Side-chain changes in a nanobody designed against UPF0102 protein AKG39_11105

The target was the bacterial UPF0102 protein AKG39_11105, with the sequence: MKTQNYQKGQQGEELAVTFLTNANYRVLDRNYKRSTGEIDIVIQKEETIVFVEVKYRKNLKYGFPREAVNLSKQKRIGKTALWYLKEKKLFDVSVRFDVLEIYFEDDGKRVINHYENAFMLR

The starting nanobody, numbered sequentially along its chain, was: ELQLVESGGGLVQAGGSLTVSCAASGFIFSDSIMGWSRQAPGKERELVAYILTDGSTIYEDTVKGRFTISRDNAKNTLYLQMNSLKPEDTAMYYCARFRIGPNGRTYWGQGTQVTVSG

Computed backbone of the complex, before any changes:
Amino acid sequence: MKTQNYQKGQQGEELAVTFLTNANYRVLDRNYKRSTGEIDIVIQKEETIVFVEVKYRKNLKYGFPREAVNLSKQKRIGKTALWYLKEKKLFDVSVRFDVLEIYFEDDGKRVINHYENAFMLR
Amino acid sequence: ELQLVESGGGLVQAGGSLTVSCAASGFIFSDSIMGWSRQAPGKERELVAYILTDGSTIYEDTVKGRFTISRDNAKNTLYLQMNSLKPEDTAMYYCARFRIGPNGRTYWGQGTQVTVSG
């Protein structure tokens, strides 16, 4: 039996994939995992590889903080992205880190916000 | 002007060791992710190693344990120490600087040839 958190996470990822595909991104991988961390979605547009962190928000009463991923998580995502690039032999490509926020408004309307270049690998 | 100048390549016998280096200028070296790639004749270029700004490293599986990437931020110099060299390590070795962000590009130098005989 799936837990409620598992079902919400899976549903949120499916919404993200559909949104990104409709925005003309090609999805390369999902749920890429290494001991360093996890990448939710890897997508491509032209010569750019984009690593996407999906955030599913339940609190509809507050504004959204612009800062979405703390520095520790940024480092883990960055190291995991470097593993991805090495494993796929992608060494001469542009790289970007995005955040996709998904939440429901009070009237049940789904909102998806795509923050391009939300942080940089350091 | 961004410059990456590799040196230290040469001919070495199988089982031997060699260190190649890369002098960097035109950017803030200590804030850059650096790495080495290589390209053997007739093969696609492959990543050998990364070194991040915090000093952590990532290696290609076939060189792990034999190669060591390091950096000297005071001298703006990147190193690759190669031990237990094999003929399949023969390649042009390139220093790389990664630019992360929109339309970022990897920059690399002209390379230094490493040839392992025997």

Nothing here was measured; every structure and every effect on binding is a computed prediction.

The first step changed binder isoleucine 100 to tryptophan and proline 102 to asparagine, both in CDR3; predicted binding was preserved. Tryptophan kept the contacts with target Phe97 and Leu121 and added Leu82, Leu85 and Val95, while asparagine only grazed target Asn117, where proline had rested. Gain and loss may have cancelled, and the starting design remained the running best.

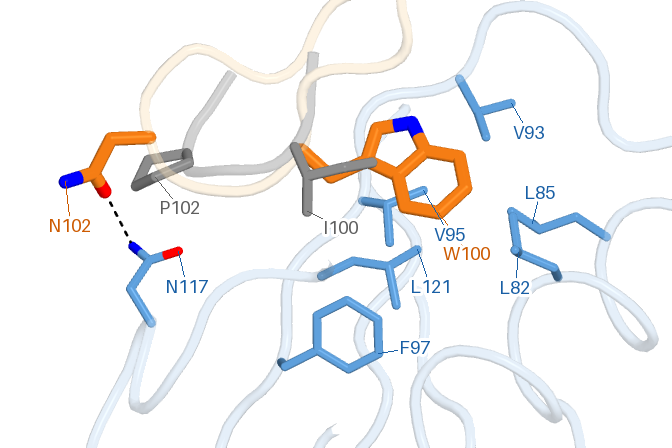
Isoleucine 100 to tryptophan and proline 102 to asparagine (old side chains gray, new orange), with target Leu82, Phe97 and Asn117 in blue. Each close-up shows one of several predicted models, with close polar atoms joined by dashes; some don't hold up in repeat predictions, and the text doesn't count them.

The variant with binder isoleucine 100 to tyrosine and asparagine 103 to glycine, set against the running best, was a far stronger predicted binder. Tyrosine lay against target Leu82, Leu85, Phe91, Val95 and Leu121, giving up Phe97, and hydrogen-bonded to the Phe91 backbone. Position 103 lost only a faint contact with target Ser94. A ring tipped with a hydroxyl plausibly suited this hydrophobic patch with its polar edge, although the two changes were not separated. Both were kept.

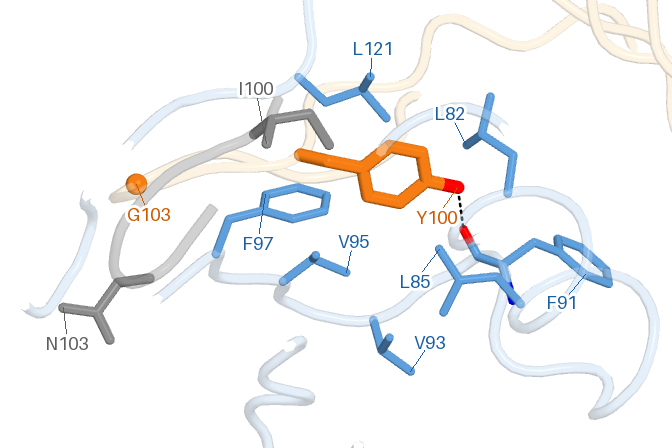
Isoleucine 100 to tyrosine and asparagine 103 to glycine, with target Leu82, Leu85, Phe91 and Val95.

The sequence changing binder glycine 101 to isoleucine was predicted to bind more tightly and became the running best. Position 101 retained its backbone pairing with target Val95 and gained a backbone hydrogen bond to Ser94. The backbones of binder Gly103 and Thr106 also bonded to target Ser94 and Asp92, respectively. A beta-branched residue favors an extended backbone, which may have steadied CDR3 along the target strand.

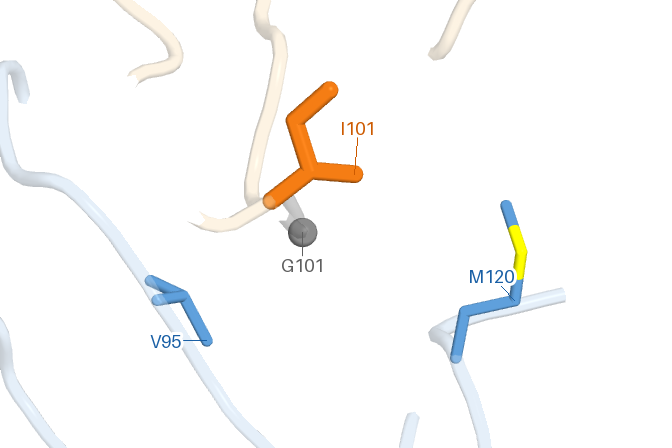
Glycine 101 to isoleucine, with target Val95 and Met120.

Judged against the running best, changing binder phenylalanine 98 to tyrosine and arginine 99 to serine greatly diminished predicted binding, and both were discarded. Neither CDR3 position had much target contact before or after. However, binder Tyr100 and Ile101 lost their hydrogen bonds to the target, suggesting a disturbance of the loop's shape.

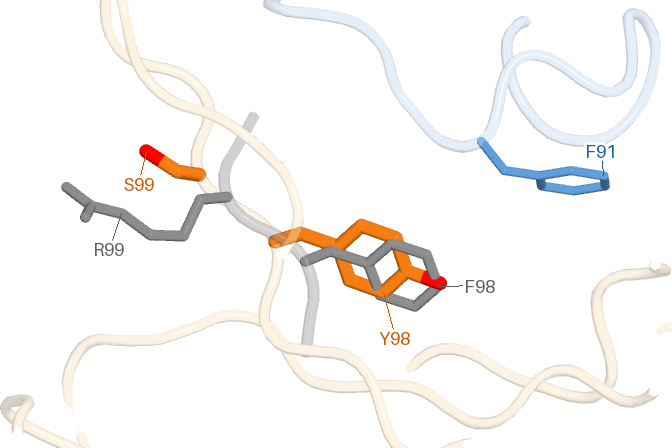
Phenylalanine 98 to tyrosine and arginine 99 to serine, with target Phe91.

When it came to binder arginine 99 to glutamate, predicted binding stayed where it was. Either side chain only brushed target Val93, which probably explains why reversing the charge mattered so little. Arginine was retained.

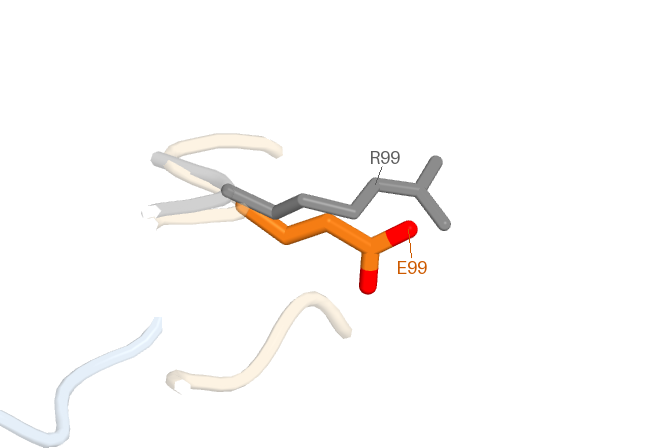
Arginine 99 to glutamate, with no target residue near enough to draw.

The next mutant changed binder tyrosine 50 to lysine and glycine 103 to leucine; predicted binding was greatly diminished. Tyr50 in CDR2 had rested on target Leu82, and the Gly103 backbone had bonded to target Ser94. The variant could not be placed reliably on the target, so its contacts were unknown. A charge beside the leucine or added bulk in the loop could each have been responsible, and neither change was kept.

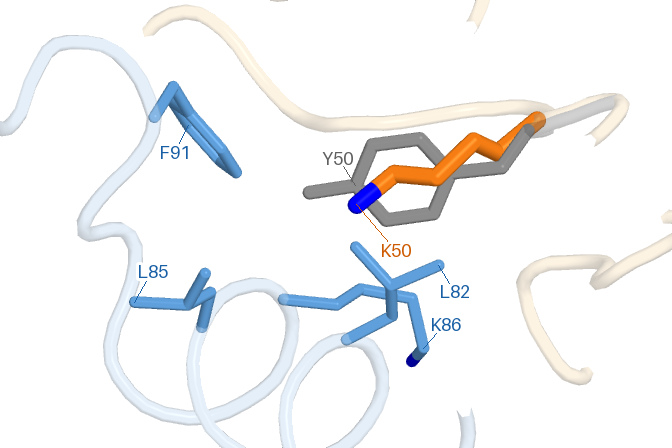
Tyrosine 50 to lysine, with the variant laid onto the earlier design's pose beside target Leu82, Leu85, Lys86 and Phe91.

The variant with binder phenylalanine 98 to leucine was a weaker predicted binder than the running best and was dropped. Both residues made only marginal contact with target Phe91, but binder Leu47 left target Lys86 and binder Ile101 lost its bond to target Ser94. The ring at 98 may therefore have supported the interface indirectly.

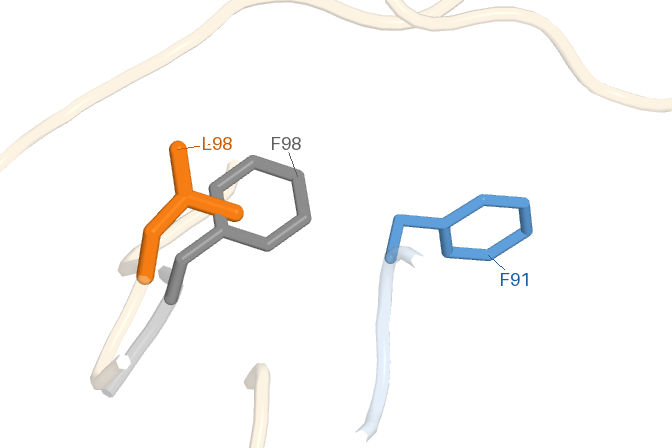
Phenylalanine 98 to leucine, with target Phe91.

The sequence changing binder glycine 104 to leucine was predicted to bind far more loosely and was set aside. Glycine had skimmed target Val93 and Ser94, whereas leucine found no lasting contact. Binder Arg105 gained a bond to the target Asp92 backbone, but binder Tyr100 and Ile101 lost their hydrogen bonds. The loop probably needed glycine's small size or backbone freedom here.

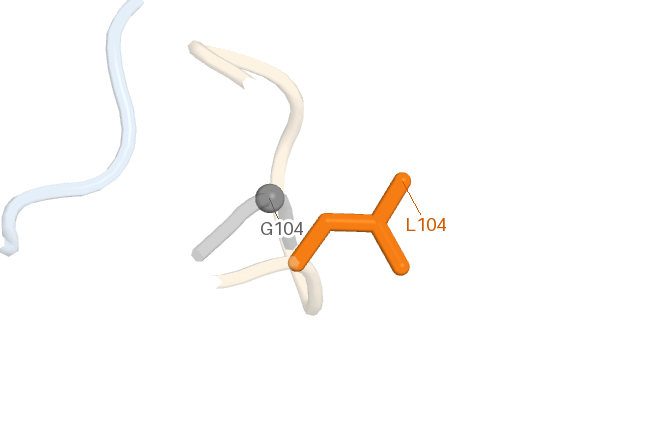
Glycine 104 to leucine, with no target residue near enough to draw.

Judged against the running best, binder isoleucine 58 to tryptophan conferred much poorer predicted binding. In CDR2, isoleucine had spanned Leu82, Trp83 and Lys86 on the target helix, and tryptophan kept Trp83 and Lys86 but lost Leu82. The broad, rigid ring presumably fitted the helix surface less well, and isoleucine stayed.

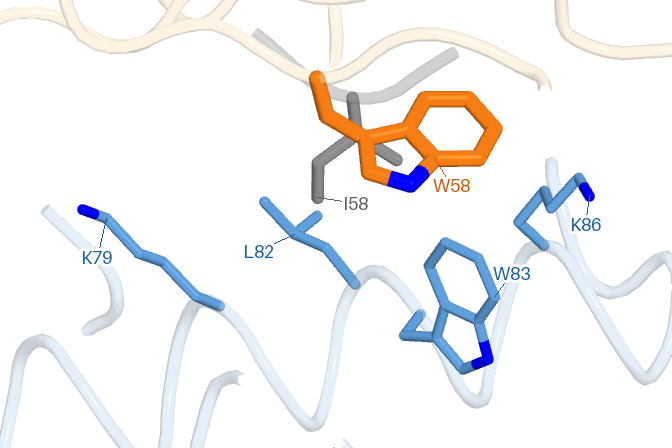
Isoleucine 58 to tryptophan, with target Leu82, Trp83 and Lys86.

As for binder leucine 52 to glutamine and threonine 106 to proline, predicted binding held level. Gln52 in CDR2 kept target Leu82 but lost Lys79. Pro106, lacking a hydroxyl and an amide hydrogen, still lay on target Asp92 but lost the hydrogen bonds to it and to Phe91. Salt bridges from binder Asp54 and Asp61 to target Lys79 and Lys86, respectively, may have compensated. The running best stood.

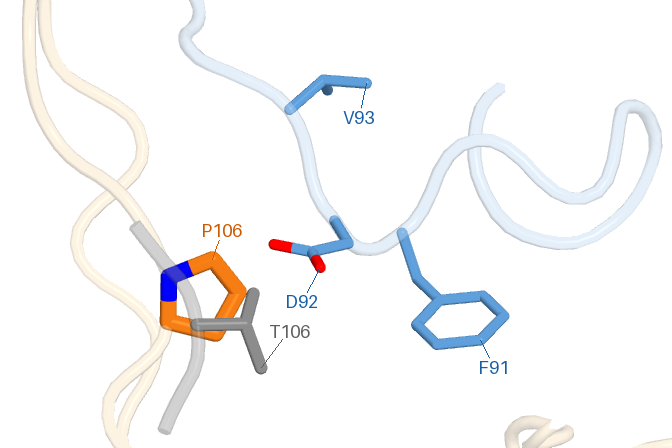
Threonine 106 to proline, with target Phe91, Asp92 and Val93.

Binder tyrosine 59 was then changed to phenylalanine; predicted binding was preserved. Either ring at this CDR2 position scarcely reached target Trp83 and Lys86, so the hydroxyl appeared dispensable. The change was not carried forward.

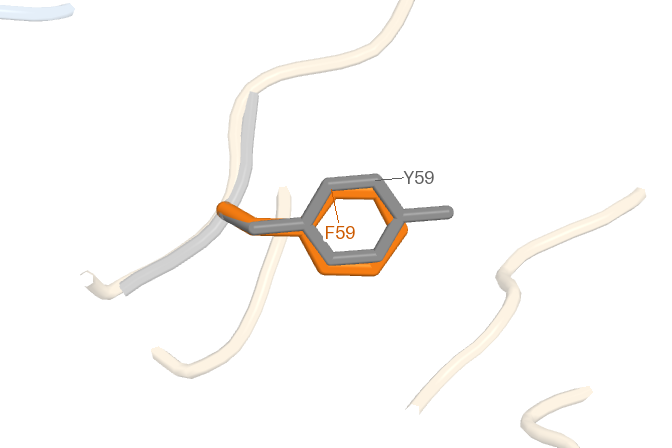
Tyrosine 59 to phenylalanine, with no target residue near enough to draw.

The variant with binder isoleucine 101 to leucine, set against the running best, was a weaker predicted binder and was rejected. Leucine kept the backbone bond to target Ser94 but lost the pairing with Val95. Since isoleucine had now outperformed both glycine and its own isomer, branching near the backbone seemed more important than hydrophobic bulk.

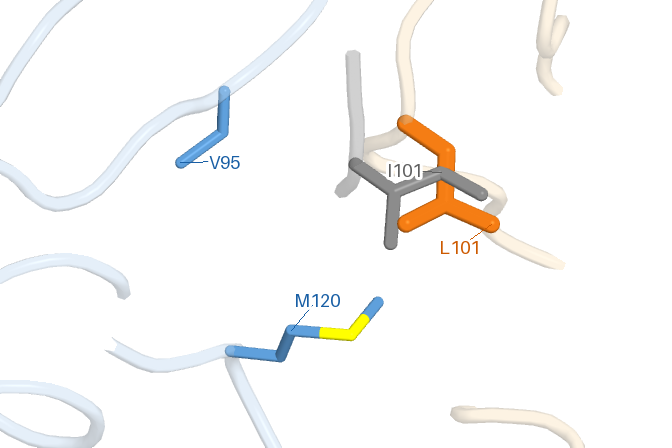
Isoleucine 101 to leucine, with target Val95 and Met120.

The sequence changing binder leucine 52 to isoleucine was predicted to bind with unchanged tightness. Both isomers lay against target Lys79 and Leu82, so branching appeared unimportant at this site. Leucine remained.

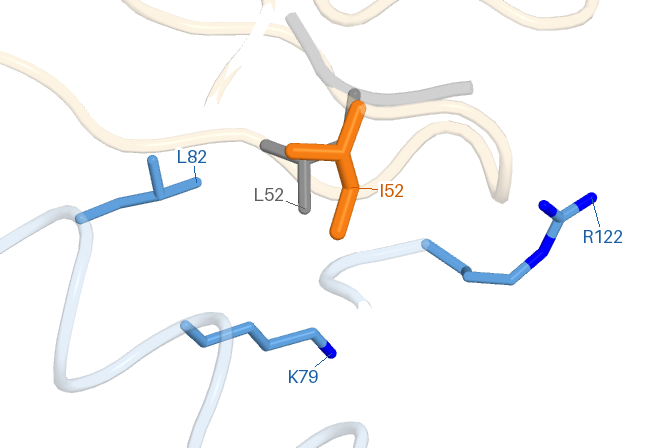
Leucine 52 to isoleucine, with target Lys79, Leu82 and Arg122.

Judged against the running best, binder isoleucine 58 to leucine with proline 102 to glycine conferred diminished predicted binding, and neither was adopted. Leu58 held target Trp83 but lost Leu82 and Lys86, while Gly102 gave up proline's contacts with target Arg96 and Asn117. Binder Tyr100 also lost its hydrogen bond. A poorer fit on the helix, a looser CDR3 or both could account for the result.

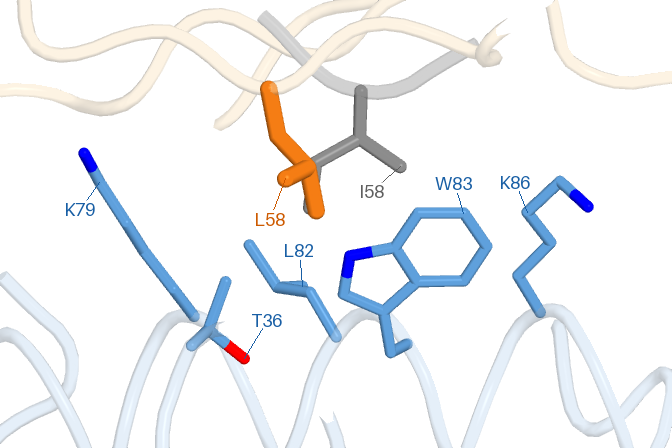
Isoleucine 58 to leucine, with target Leu82, Trp83 and Lys86.

When it came to binder isoleucine 33 to leucine and threonine 53 to serine, predicted binding improved, and both entered the running best. Position 33 in CDR1 moved from target Leu121 to Leu82, and binder Tyr100 exchanged target Leu121 for Val93. Position 53 in CDR2 remained at the fringe of target Arg122. Closer hydrophobic packing around the helix was a plausible cause, but neither change was tested alone.

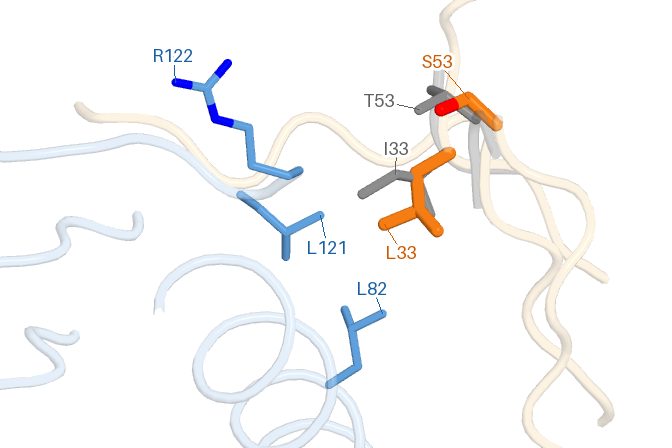
Isoleucine 33 to leucine and threonine 53 to serine, with target Leu82, Leu121 and Arg122.

The next mutant changed binder leucine 52 to tyrosine; predicted binding was diminished, and leucine stayed. Tyrosine kept target Lys79 and Leu82, added Leu121 and Arg122, and hydrogen-bonded to the backbones of Gly78 and Lys79. These richer contacts did not explain the loss, although binder Tyr100 shifted back from target Val93 to Leu121.

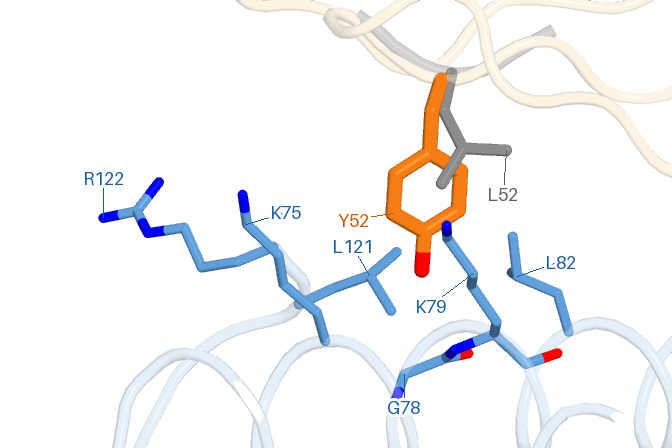
Leucine 52 to tyrosine, with target Gly78, Lys79, Leu82, Leu121 and Arg122.

The variant with binder leucine 33 to isoleucine and glycine 103 to serine was a weaker predicted binder than the running best and was discarded. Ile33 left target Leu82 for Leu121 and Arg122, while Ser103 kept the backbone bond to target Ser94. This was consistent with a preference for leucine at 33, though serine may have carried its own cost.

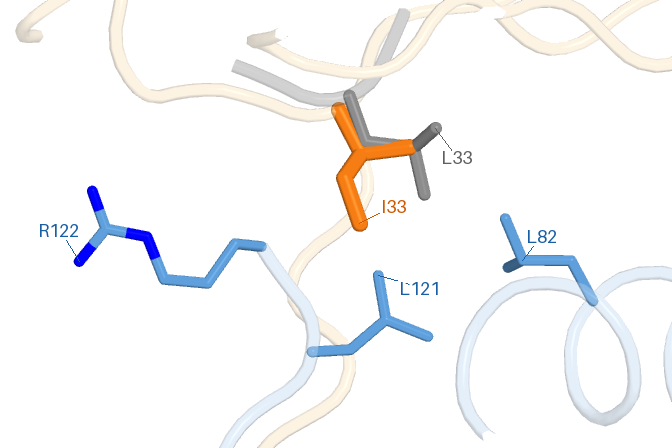
Leucine 33 to isoleucine, with target Leu82, Leu121 and Arg122.

The sequence changing binder arginine 105 to lysine and threonine 106 to aspartate was predicted to bind far more loosely and was not kept. Arginine had hardly met target Asp92, but threonine had rested on it and hydrogen-bonded to both it and the target Phe91 backbone. Neither replacement held a stable contact, perhaps because the new carboxylate was repelled by Asp92.

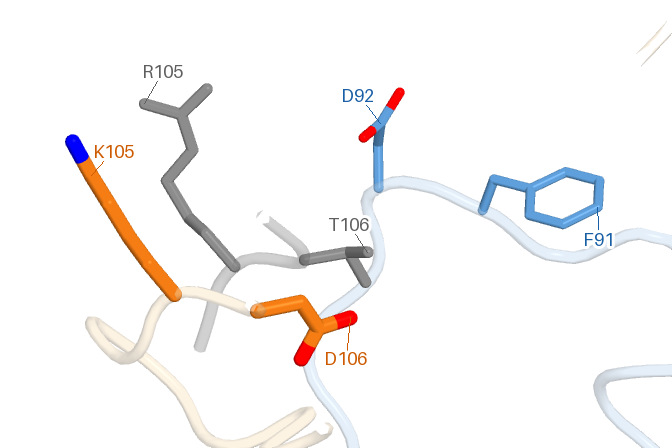
Arginine 105 to lysine and threonine 106 to aspartate, with target Phe91 and Asp92.

Judged against the running best, binder tyrosine 100 to methionine conferred weaker predicted binding, so tyrosine was retained. Methionine still reached target Leu82, Leu85 and Val95, but traded Val93 for Leu121 and lost the bond to the Phe91 backbone. Hydrophobic filling alone apparently could not replace the ring and its hydroxyl.

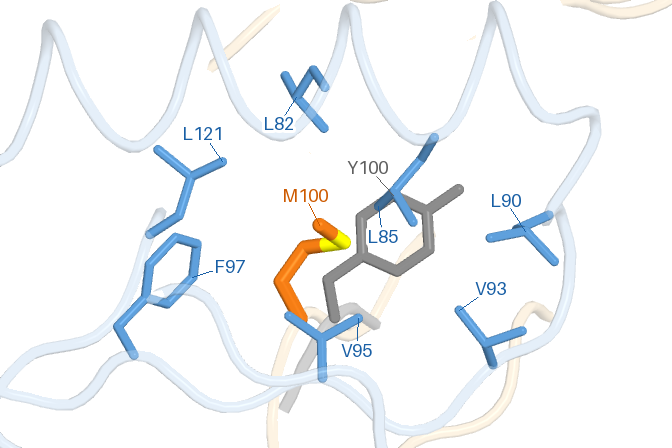
Tyrosine 100 to methionine, with target Leu82, Leu85, Val93, Val95 and Leu121.

The best design overall carried Leu33, Ser53, Tyr100, Ile101 and Gly103. It was predicted to bind far better than the start, with a confidently modelled interface, and its sequence was: ELQLVESGGGLVQAGGSLTVSCAASGFIFSDSLMGWSRQAPGKERELVAYILSDGSTIYEDTVKGRFTISRDNAKNTLYLQMNSLKPEDTAMYYCARFRYIPGGRTYWGQGTQVTVSG

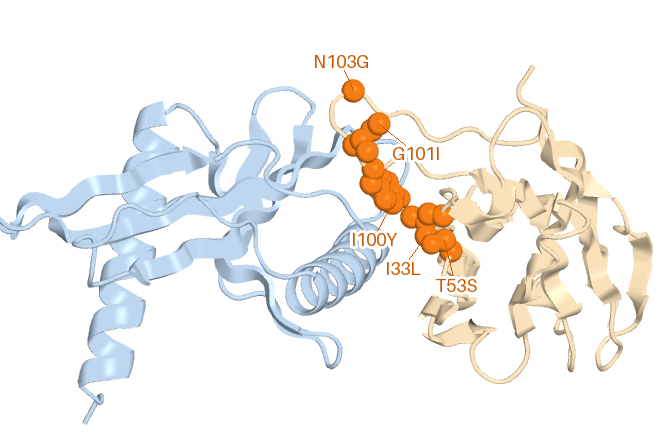
The whole final complex, with the target pale blue, the binder pale orange and side chains that differ from the start as orange spheres.

The predictions favored a binder that covered the target helix with hydrophobic side chains and hydrogen-bonded along the following loop and strand. Binder Leu33, Tyr50, Ile58 and a medium-sized residue at 52 gathered around target Leu82. From the framework, Leu47 and Trp108 met target Phe91, and binder Glu60 formed a salt bridge with target Lys86. In CDR3, the preference was for tyrosine at 100 to combine packing with a hydrogen bond, isoleucine at 101 to pair with target Val95, proline at 102 against target Arg96 and Asn117, and threonine at 106 beside target Asp92, with binder Phe98, Gly103 and Gly104 apparently supporting the loop's shape.

The predictions disfavored large aromatics at binder positions 52 and 58, leucine at 98, 101 or 104, and methionine at 100. Lysine at 50, larger residues at 103 and aspartate at 106 were also suspect, though tested only alongside other changes. Added contacts alone were no guarantee of stronger predicted binding, whereas losses often coincided with broken CDR3 hydrogen bonds or lost contact with target Leu82.